Editing a minibinder against a four-helix bundle protein

The target, a four-helix bundle protein from the PVC group: MSSLELAEQMEERFLDFVGRICAVVEALPDTKTGRHISGQLIRCGTSPAPNYAEACAAESRADFTHKLGIVLKELRETRIWLKLVVKTGSMKKSKLEALIGECSELMNIIGASIVTTKANTPPKNRRR

The starting design, a 74-residue minibinder: EKSKEEREKQIAKYELMAKRLKKHFKKVKKYLKKRAKKTGNWKLLRRAVNTFRRLMKLIRKLIKEAEEEAEEEE

The predicted pose of the binder on its target:
């Protein structure tokens, strides 16, 4: 699979993820708690997509890994909010289980990409 | 129960979120359009545009609900 094909697959997955976050927000109750969680999910659950796209346009490996670090951070927070939706009883676990799983998978993929990029970075001025 | 100041702060937060998201997706749309011209595949761009539109609609709904809540308390 080419790097272009991989980038397109990942961008599609992040857009699918955003759509599923929107669906959760649409399903949350119109209560003080539901509105608060909705705002947080929109903030952290939708930012991975544009940050990943910006990473694909990065001009350096350092900028690339920095942008992916932001993606990972936002995905980690998003997973917490999705679990909170379940724990507060706002939605059933069965409705969110697949989305929480996809969030975890995306975190694993992004984490591996960061590790791989750092391992493939040419040696620089080293003290030895 | 929220004070008038707290409600105004909540609305401002949603407006800032919408502005930042609009800026991000403008960059994403430009990038995807450039790539689609090279590959001939416009599907991902169409999906991004539809996703952005849905997301902005949700944020505007949250703003409207916060404004209506403030009016009811006055």
């Amino acid at each position: 699979m080419s790097s272009l094909e991989l980038a397109e697959q990942m961008e599609e997955r992040f857009l699918d993820f955003v759509g599923r976050i929107c669906a959760v927000v649409e399903a949350l109750p119109d209560t003080k708690t539901g509105r608060h969680i909705s705002g947080q999910l929109i903030r952290c659950g939708t930012s991975p997509a544009p940050n990943y796209a910006e990473a694909c346009a990065a001009e350096s490996r350092a900028d690339f890994t920095h942008k992916l670090g932001i993606v990972l951070k936002e995905l980690r927070e998003t997973r917490i909010w999705l679990k909170l939706v379940v724990k507060t009883g706002s939605m059933k676990k069965s409705k969110l289980e697949a989305l929480i799983g996809e969030c975890s998978e995306l975190m694993n993929i992004i984490g591996a990409s960061i590790v791989t990029t750092k391992a493939n970075t040419p040696p620089k001025n080293r003290r030895r | 129960e929220k004070s008038k100041e707290e409600r105004e702060k909540q609305i401002a937060k949603y407006e800032l979120m919408a502005k930042r998201l609009k800026k991000h997706f403008k960059k994403v749309k430009k990038y995807l359009k450039k790539r689609a011209k090279k590959t001939g595949n416009w599907k991902l761009l169409r999906r991004a545009v539809n996703t952005f539109r849905r997301l902005m609609k949700l944020i505007r709904k949250l703003i409207k609900e916060a404004e209506e809540e403030a009016e009811e308390e006055e």

The binder laid two helices across a largely nonpolar target surface that included Leu15, Val18, Cys22, Ile42, Thr46 and Pro50. At one end lay the target's acidic Glu8, Glu11, Glu12 and Asp16, and at the other its Glu26, Asp30 and Arg35. Every structure and binding effect described here was predicted by computation, not measured. Each round edited the baseline, meaning the best design so far.

Round 1 put alanine in place of Leu55, methionine in place of Leu62, asparagine in place of Glu65 and glutamine in place of Glu69. Predicted binding was reduced, and the binder could not be placed reliably. Leu55 had rested on target Cys22 and Thr46, and Glu69 had paired with target Arg35, so lost bulk or lost charge may have contributed.

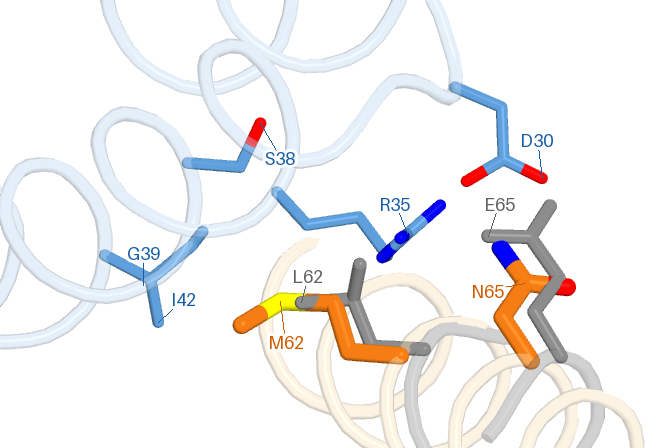
Methionine in place of Leu62 and asparagine in place of Glu65, old side chains gray and new orange, with target Asp30, Arg35 and Ile42 in blue. Throughout, dashed lines are the polar contacts of just the one model drawn; only those that persist from model to model count as bonds in the text.

Round 2 tried tryptophan in place of Tyr31, tyrosine in place of Arg35 and methionine in place of Ile59, which reduced predicted binding. No dependable complex emerged. Binder Arg35 had formed salt bridges with target Glu8 and Glu11, which a neutral tyrosine cannot do, though the other edits may also have mattered.

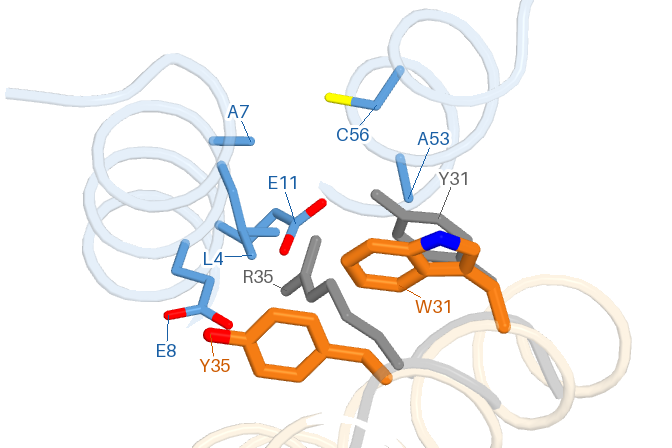
Tryptophan in place of Tyr31 and tyrosine in place of Arg35, overlaid on the baseline near target Glu8, Glu11 and Cys56.

In round 3, phenylalanine in place of Tyr14, lysine in place of Tyr31 and methionine in place of Leu58 greatly reduced predicted binding. Tyr31 had contacted target Cys56, and Leu58 target Cys22 and Val25. Either patch could have been disturbed, but the new arrangement was too uncertain to tell.

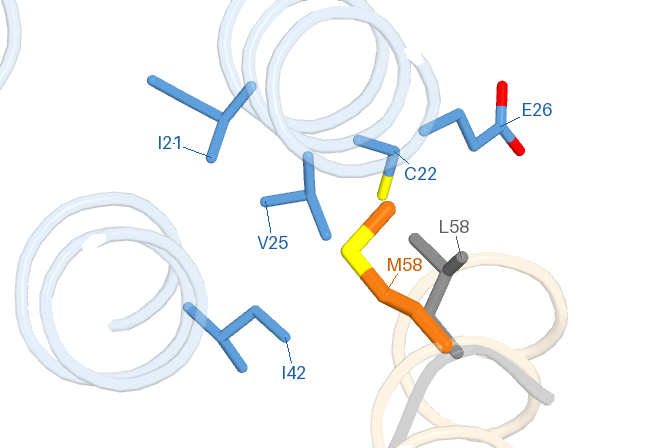
Methionine in place of Leu58, overlaid on the baseline near target Cys22 and Val25.

Round 4 tested arginine in place of Leu44, and predicted binding was reduced. The leucine had lain against target Glu8, Glu11, Glu12 and Leu15. Arginine would seem to suit those acids, yet no reliable placement resulted, and the contacts did not explain why.

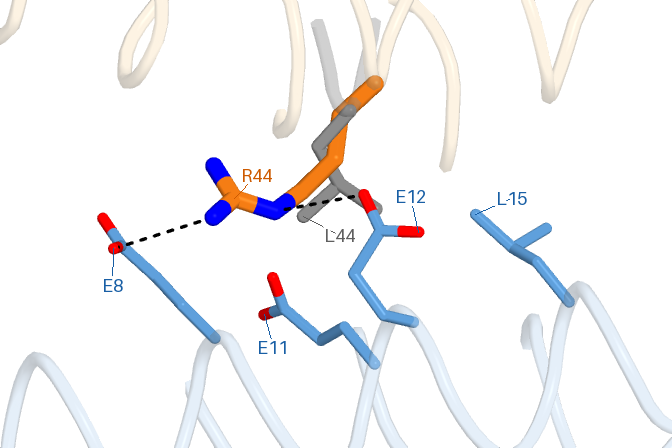
Arginine in place of Leu44, near target Glu8, Glu11, Glu12 and Leu15.

With asparagine in place of Leu32 in round 5, predicted binding was sharply reduced and the complex became uncertain. Leu32 had only grazed target Glu11. Asparagine is polar and a poor helix former, so the cost may have fallen on the binder's own fold.

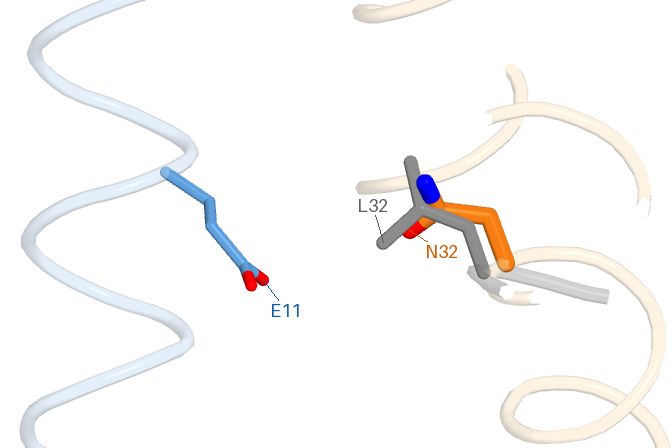
Asparagine in place of Leu32, overlaid on the baseline near target Glu11.

Round 6 put lysine in place of Glu65 and left predicted binding essentially unchanged. The glutamate had sat near the like charge of target Asp30, whereas lysine formed a salt bridge with it and contacted target Arg35. Exposed ion pairs compete with water, which may explain the lack of gain. The edit was not kept.

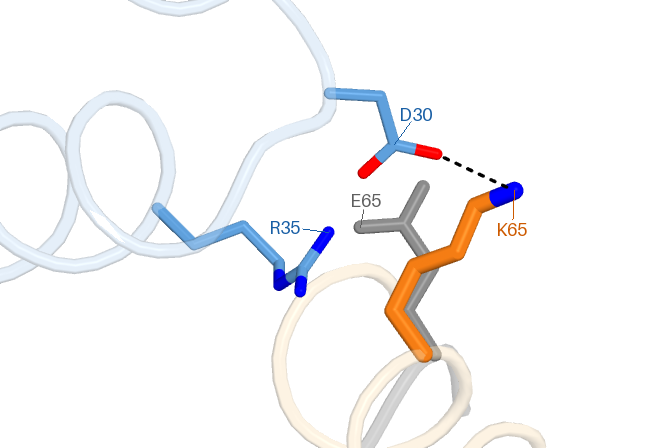
Lysine in place of Glu65, near target Asp30 and Arg35.

Histidine in place of binder Arg35, in round 7, greatly reduced predicted binding. The arginine had touched target Leu4 and paired with Glu8 and Glu11, while the variant had no clear placement. Shorter and mostly neutral, histidine probably could not sustain those salt bridges.

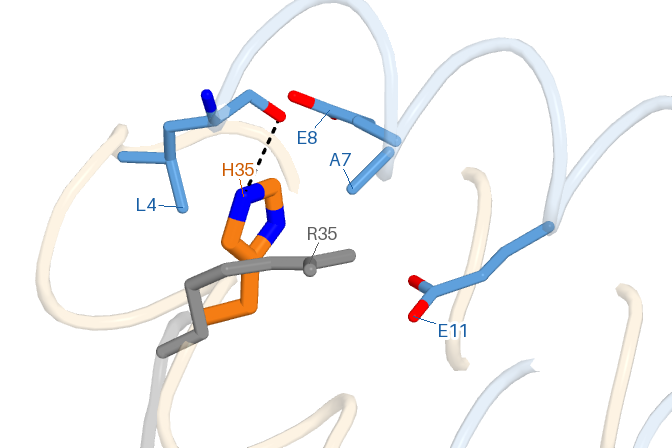
Histidine in place of binder Arg35, near target Leu4, Glu8 and Glu11.

Round 8 tried threonine in place of Leu21, with predicted binding about the same. A light touch on target Thr46 disappeared, as did the hydrogen bond from binder His24 to target Glu54, suggesting that neither was essential. The starting design remained the baseline.

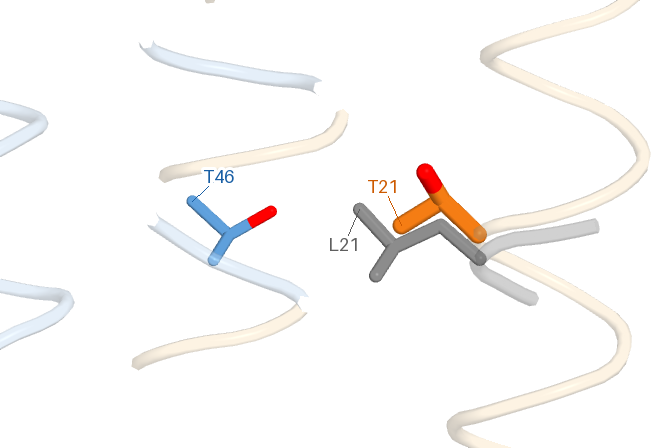
Threonine in place of Leu21, near target Thr46.

In round 9, tyrosine in place of Val28 improved predicted binding. Valine had contacted target Pro50 and Ala53, and the larger ring also reached Ala49, probably filling space above these small side chains. Binder Met17, Tyr31 and Leu62 gained contacts too. This design became the baseline.

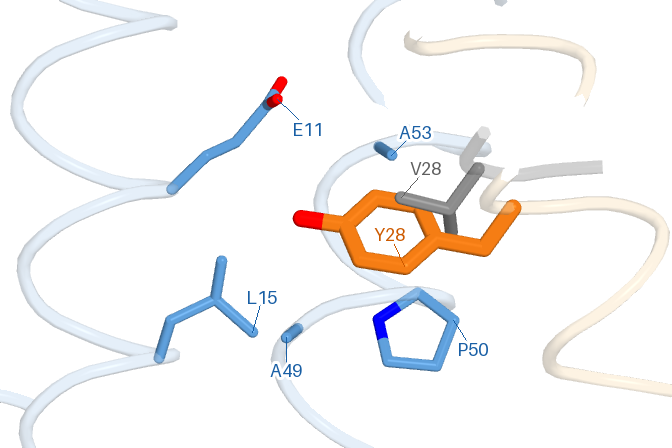
Tyrosine in place of Val28, near target Ala49, Pro50 and Ala53.

Round 10 put arginine in place of Leu44 on this baseline, and predicted binding was greatly reduced. Leucine had lain against target Glu11, Glu12 and Leu15. Again the variant gave no trustworthy structure from which to read a cause.

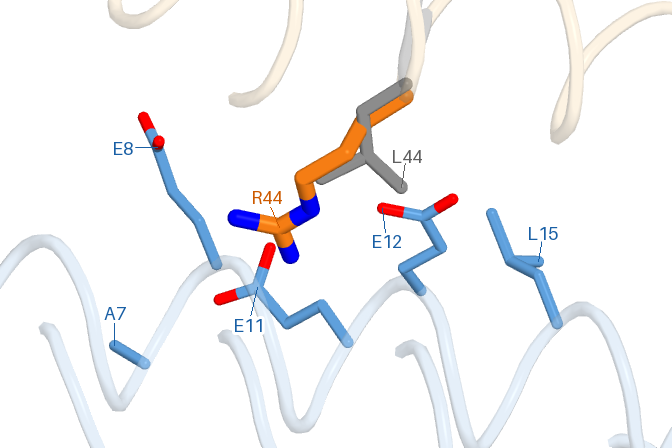
Arginine in place of Leu44, overlaid on the baseline near target Glu11, Glu12 and Leu15.

Round 11 combined lysine in place of binder Arg35, glutamine in place of Arg54 and glutamate in place of Leu58. Predicted binding was much reduced, with the binder's position unresolved. Arg54 had paired with target Glu26, and Leu58 had covered target Cys22, Val25 and Glu26. Removing a positive charge and adding a negative one there plausibly caused repulsion.

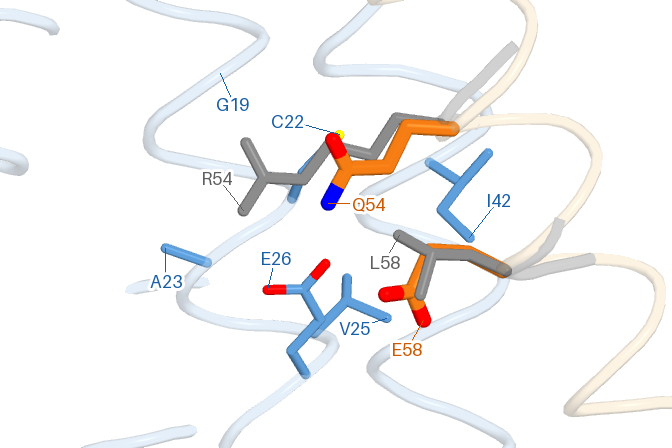
Glutamate in place of Leu58 and glutamine in place of Arg54, overlaid on the baseline near target Cys22, Val25 and Glu26.

Round 12 combined arginine in place of Leu44, lysine in place of Arg47, isoleucine in place of Thr51 and valine in place of Ala66. Predicted binding was greatly improved, and all four edits entered the baseline. Arg44 now formed salt bridges with target Glu8, Glu11 and Glu12, hydrogen-bonded to the Glu8 backbone and still touched Leu15. Lys47 preserved the bridges to target Glu12 and Asp16. Where threonine had contacted only target Val18, Ile51 also reached Leu15 and Gly19, while Val66 just brushed target Arg35. Since Arg44 alone had twice reduced predicted binding, its fit apparently depended on one or more of its companions.

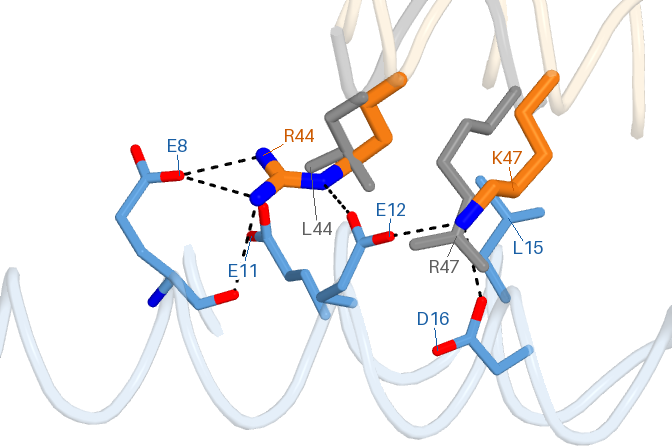
Arginine in place of Leu44 and lysine in place of Arg47, near target Glu8, Glu11, Glu12 and Asp16.

Round 13 brought leucine in place of Tyr14, lysine in place of Arg54, aspartate in place of Leu62 and threonine in place of Glu65, which reduced predicted binding. Tyr14's hydrogen bond to the target Arg35 backbone vanished, as did Arg54's salt bridge with target Glu26. Asp62 also sat near the like charge of target Asp30. Any of these could have contributed.

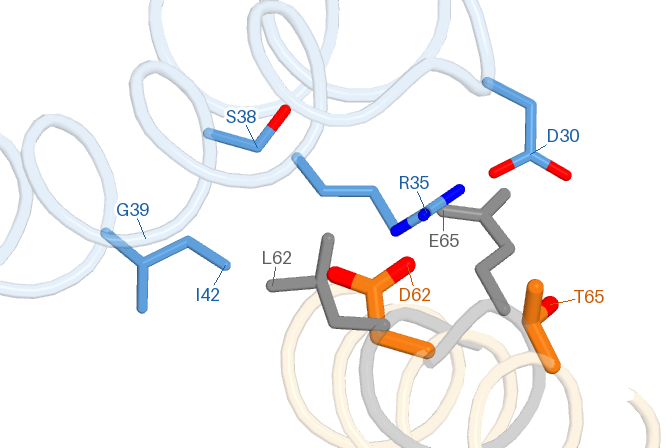
Aspartate in place of Leu62 and threonine in place of Glu65, near target Asp30, Arg35 and Ser38.

With leucine in place of Tyr31, methionine in place of Leu62 and aspartate in place of Glu69, round 14 reduced predicted binding. Leu31 touched target Glu54 but lacked tyrosine's hydrogen bond to target Glu11, and binder Arg35 lost its bridge to target Glu8. The shorter Asp69 held target Arg35 but released Lys32. Polar anchoring seemed to suffer at both ends.

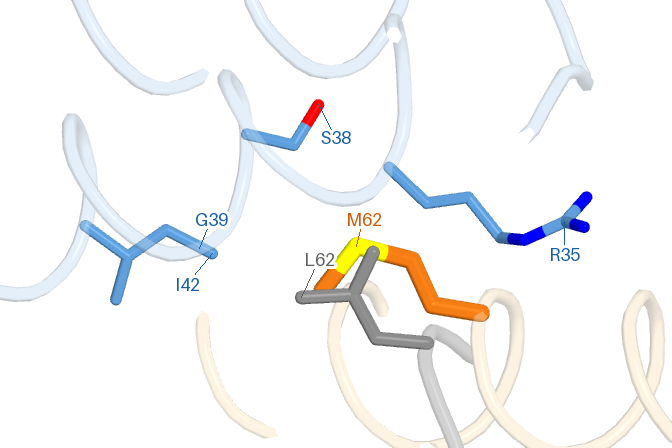
Methionine in place of Leu62, near target Arg35 and Ser38.

Round 15 put asparagine in place of Leu21 and glutamate in place of both Leu55 and Leu62. Predicted binding was sharply reduced. Position 55 kept target Thr46 but lost Cys22 and Ile42, and Glu62 only skimmed target Arg35. Pressing a charge against the nonpolar centre was probably costly, though that edit was not tested alone.

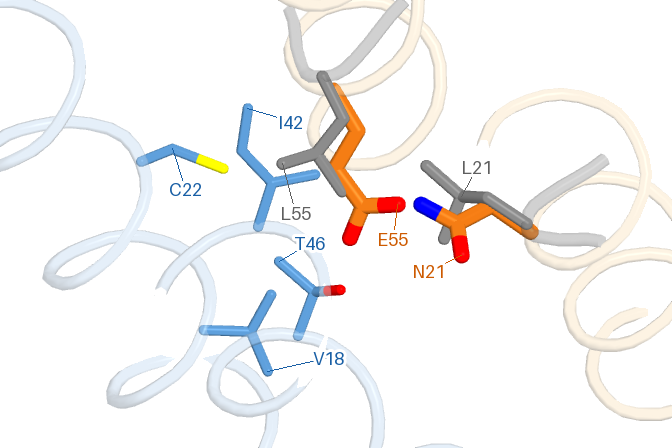
Glutamate in place of Leu55 and asparagine in place of Leu21, near target Cys22, Ile42 and Thr46.

Valine in place of Ile51, in round 16, left predicted binding roughly unchanged. The smaller side chain kept target Val18 but gave up Leu15 and Gly19, suggesting that the extra reach mattered little. Isoleucine stayed in the baseline.

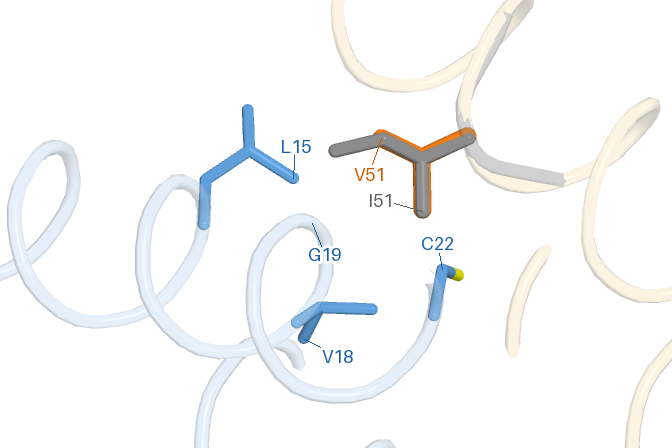
Valine in place of Ile51, near target Leu15, Val18 and Gly19.

Round 17 tested phenylalanine in place of Glu68, and predicted binding was reduced. The edit removed a negative charge near target Asp30, but the ring found no steady partner on the target, perhaps leaving a nonpolar group exposed to water.

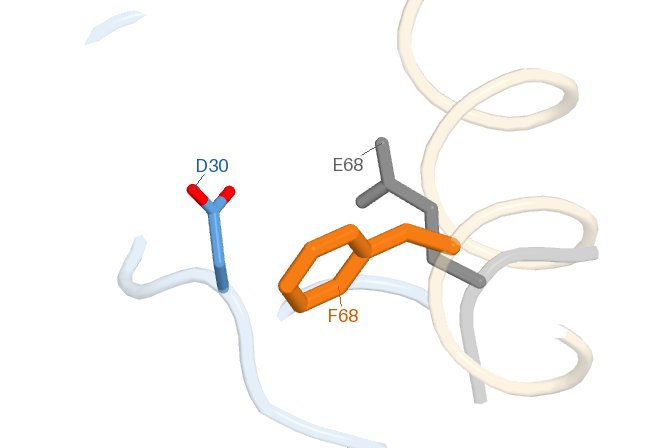
Phenylalanine in place of Glu68, near target Asp30.

In round 18, asparagine in place of Met17, tyrosine in place of Phe52 and aspartate in place of Leu62 improved predicted binding. Met17 had rested on target Gly39, Ile42 and Arg43; asparagine kept Arg43 and hydrogen-bonded to the Gly39 backbone. Phe52 had made no steady contact, whereas tyrosine hydrogen-bonded to the target Thr46 backbone. Asp62 kept target Arg35 but lost Ser38. Binder Arg20 also gained a hydrogen bond to the target Arg43 backbone and a salt bridge with target Glu74. These gains may have outweighed contacts lost at target Glu12 and Leu15. All three edits were carried forward.

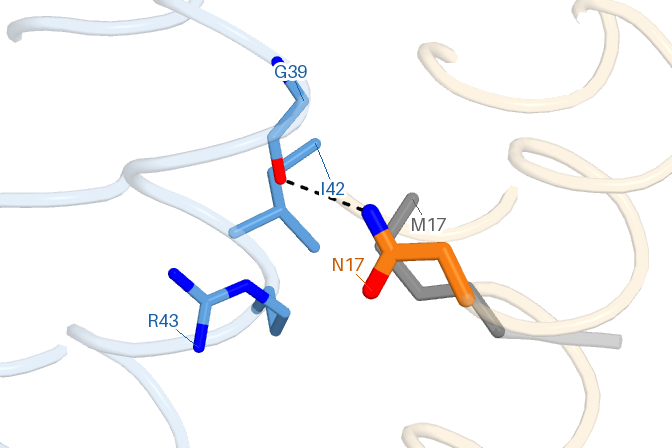
Asparagine in place of Met17, near target Gly39, Ile42 and Arg43.

Round 19 tried glutamate in place of Tyr31, methionine in place of both Arg54 and Leu58, and valine in place of Asp62. Predicted binding was greatly reduced, and no reliable complex formed. Tyr31 had hydrogen-bonded to target Glu11, which glutamate would be expected to repel, and methionine could not reproduce Arg54's salt bridge with target Glu26.

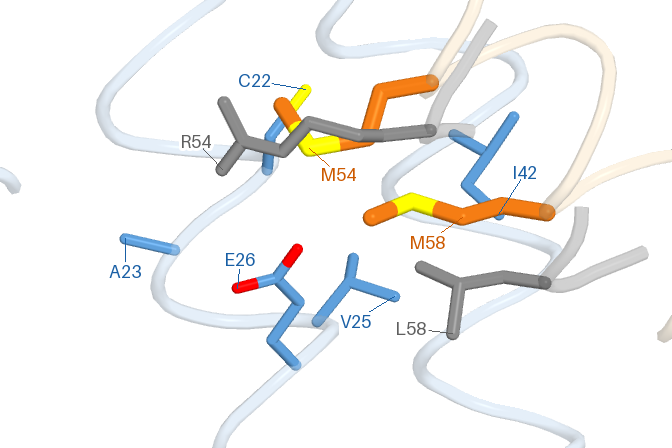
Methionine in place of Arg54 and Leu58, near target Cys22, Val25 and Glu26.

The best design came from round 18, with predicted binding greatly improved over the start through the edits of rounds 9, 12 and 18: EKSKEEREKQIAKYELNAKRLKKHFKKYKKYLKKRAKKTGNWKRLRKAVNIYRRLMKLIRKDIKEVEEEAEEEE

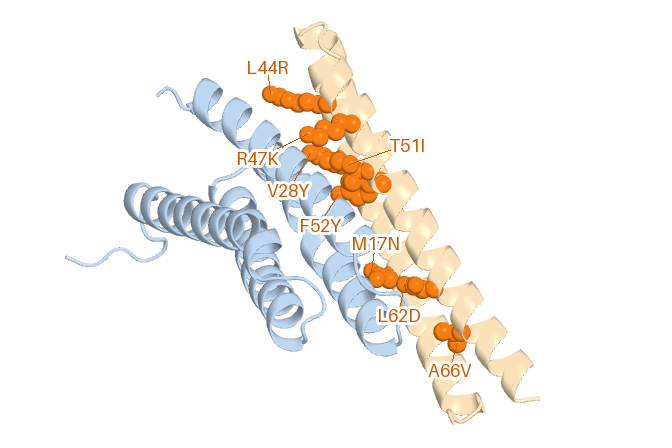
The final complex, target pale blue and binder pale orange, with side chains that differ from the start as orange spheres.

Against this target, the predictions favored a nonpolar centre flanked by complementary charges. Tyrosine at binder position 28, covering target Ala49, Pro50 and Ala53, was the only edit to improve predicted binding by itself. Isoleucine or valine at 51, with Leu55, Leu58 and Ile59, covered target Val18, Cys22, Val25 and Ile42. The acidic end suited binder Arg35, Tyr31 and a positive residue at 47, while binder Arg54 and Glu69 paired with target Glu26 and Arg35 respectively. Arg44 was favored only alongside other edits, and the backbone hydrogen bonds of Asn17 and Tyr52 were tested only within a group.

The predictions disfavored histidine at binder position 35, asparagine at 32 and phenylalanine at 68, as well as combinations that replaced Tyr31 or Arg54 or put an acid at 55 or 58. Relieving like charges near target Asp30 brought no predicted gain on its own.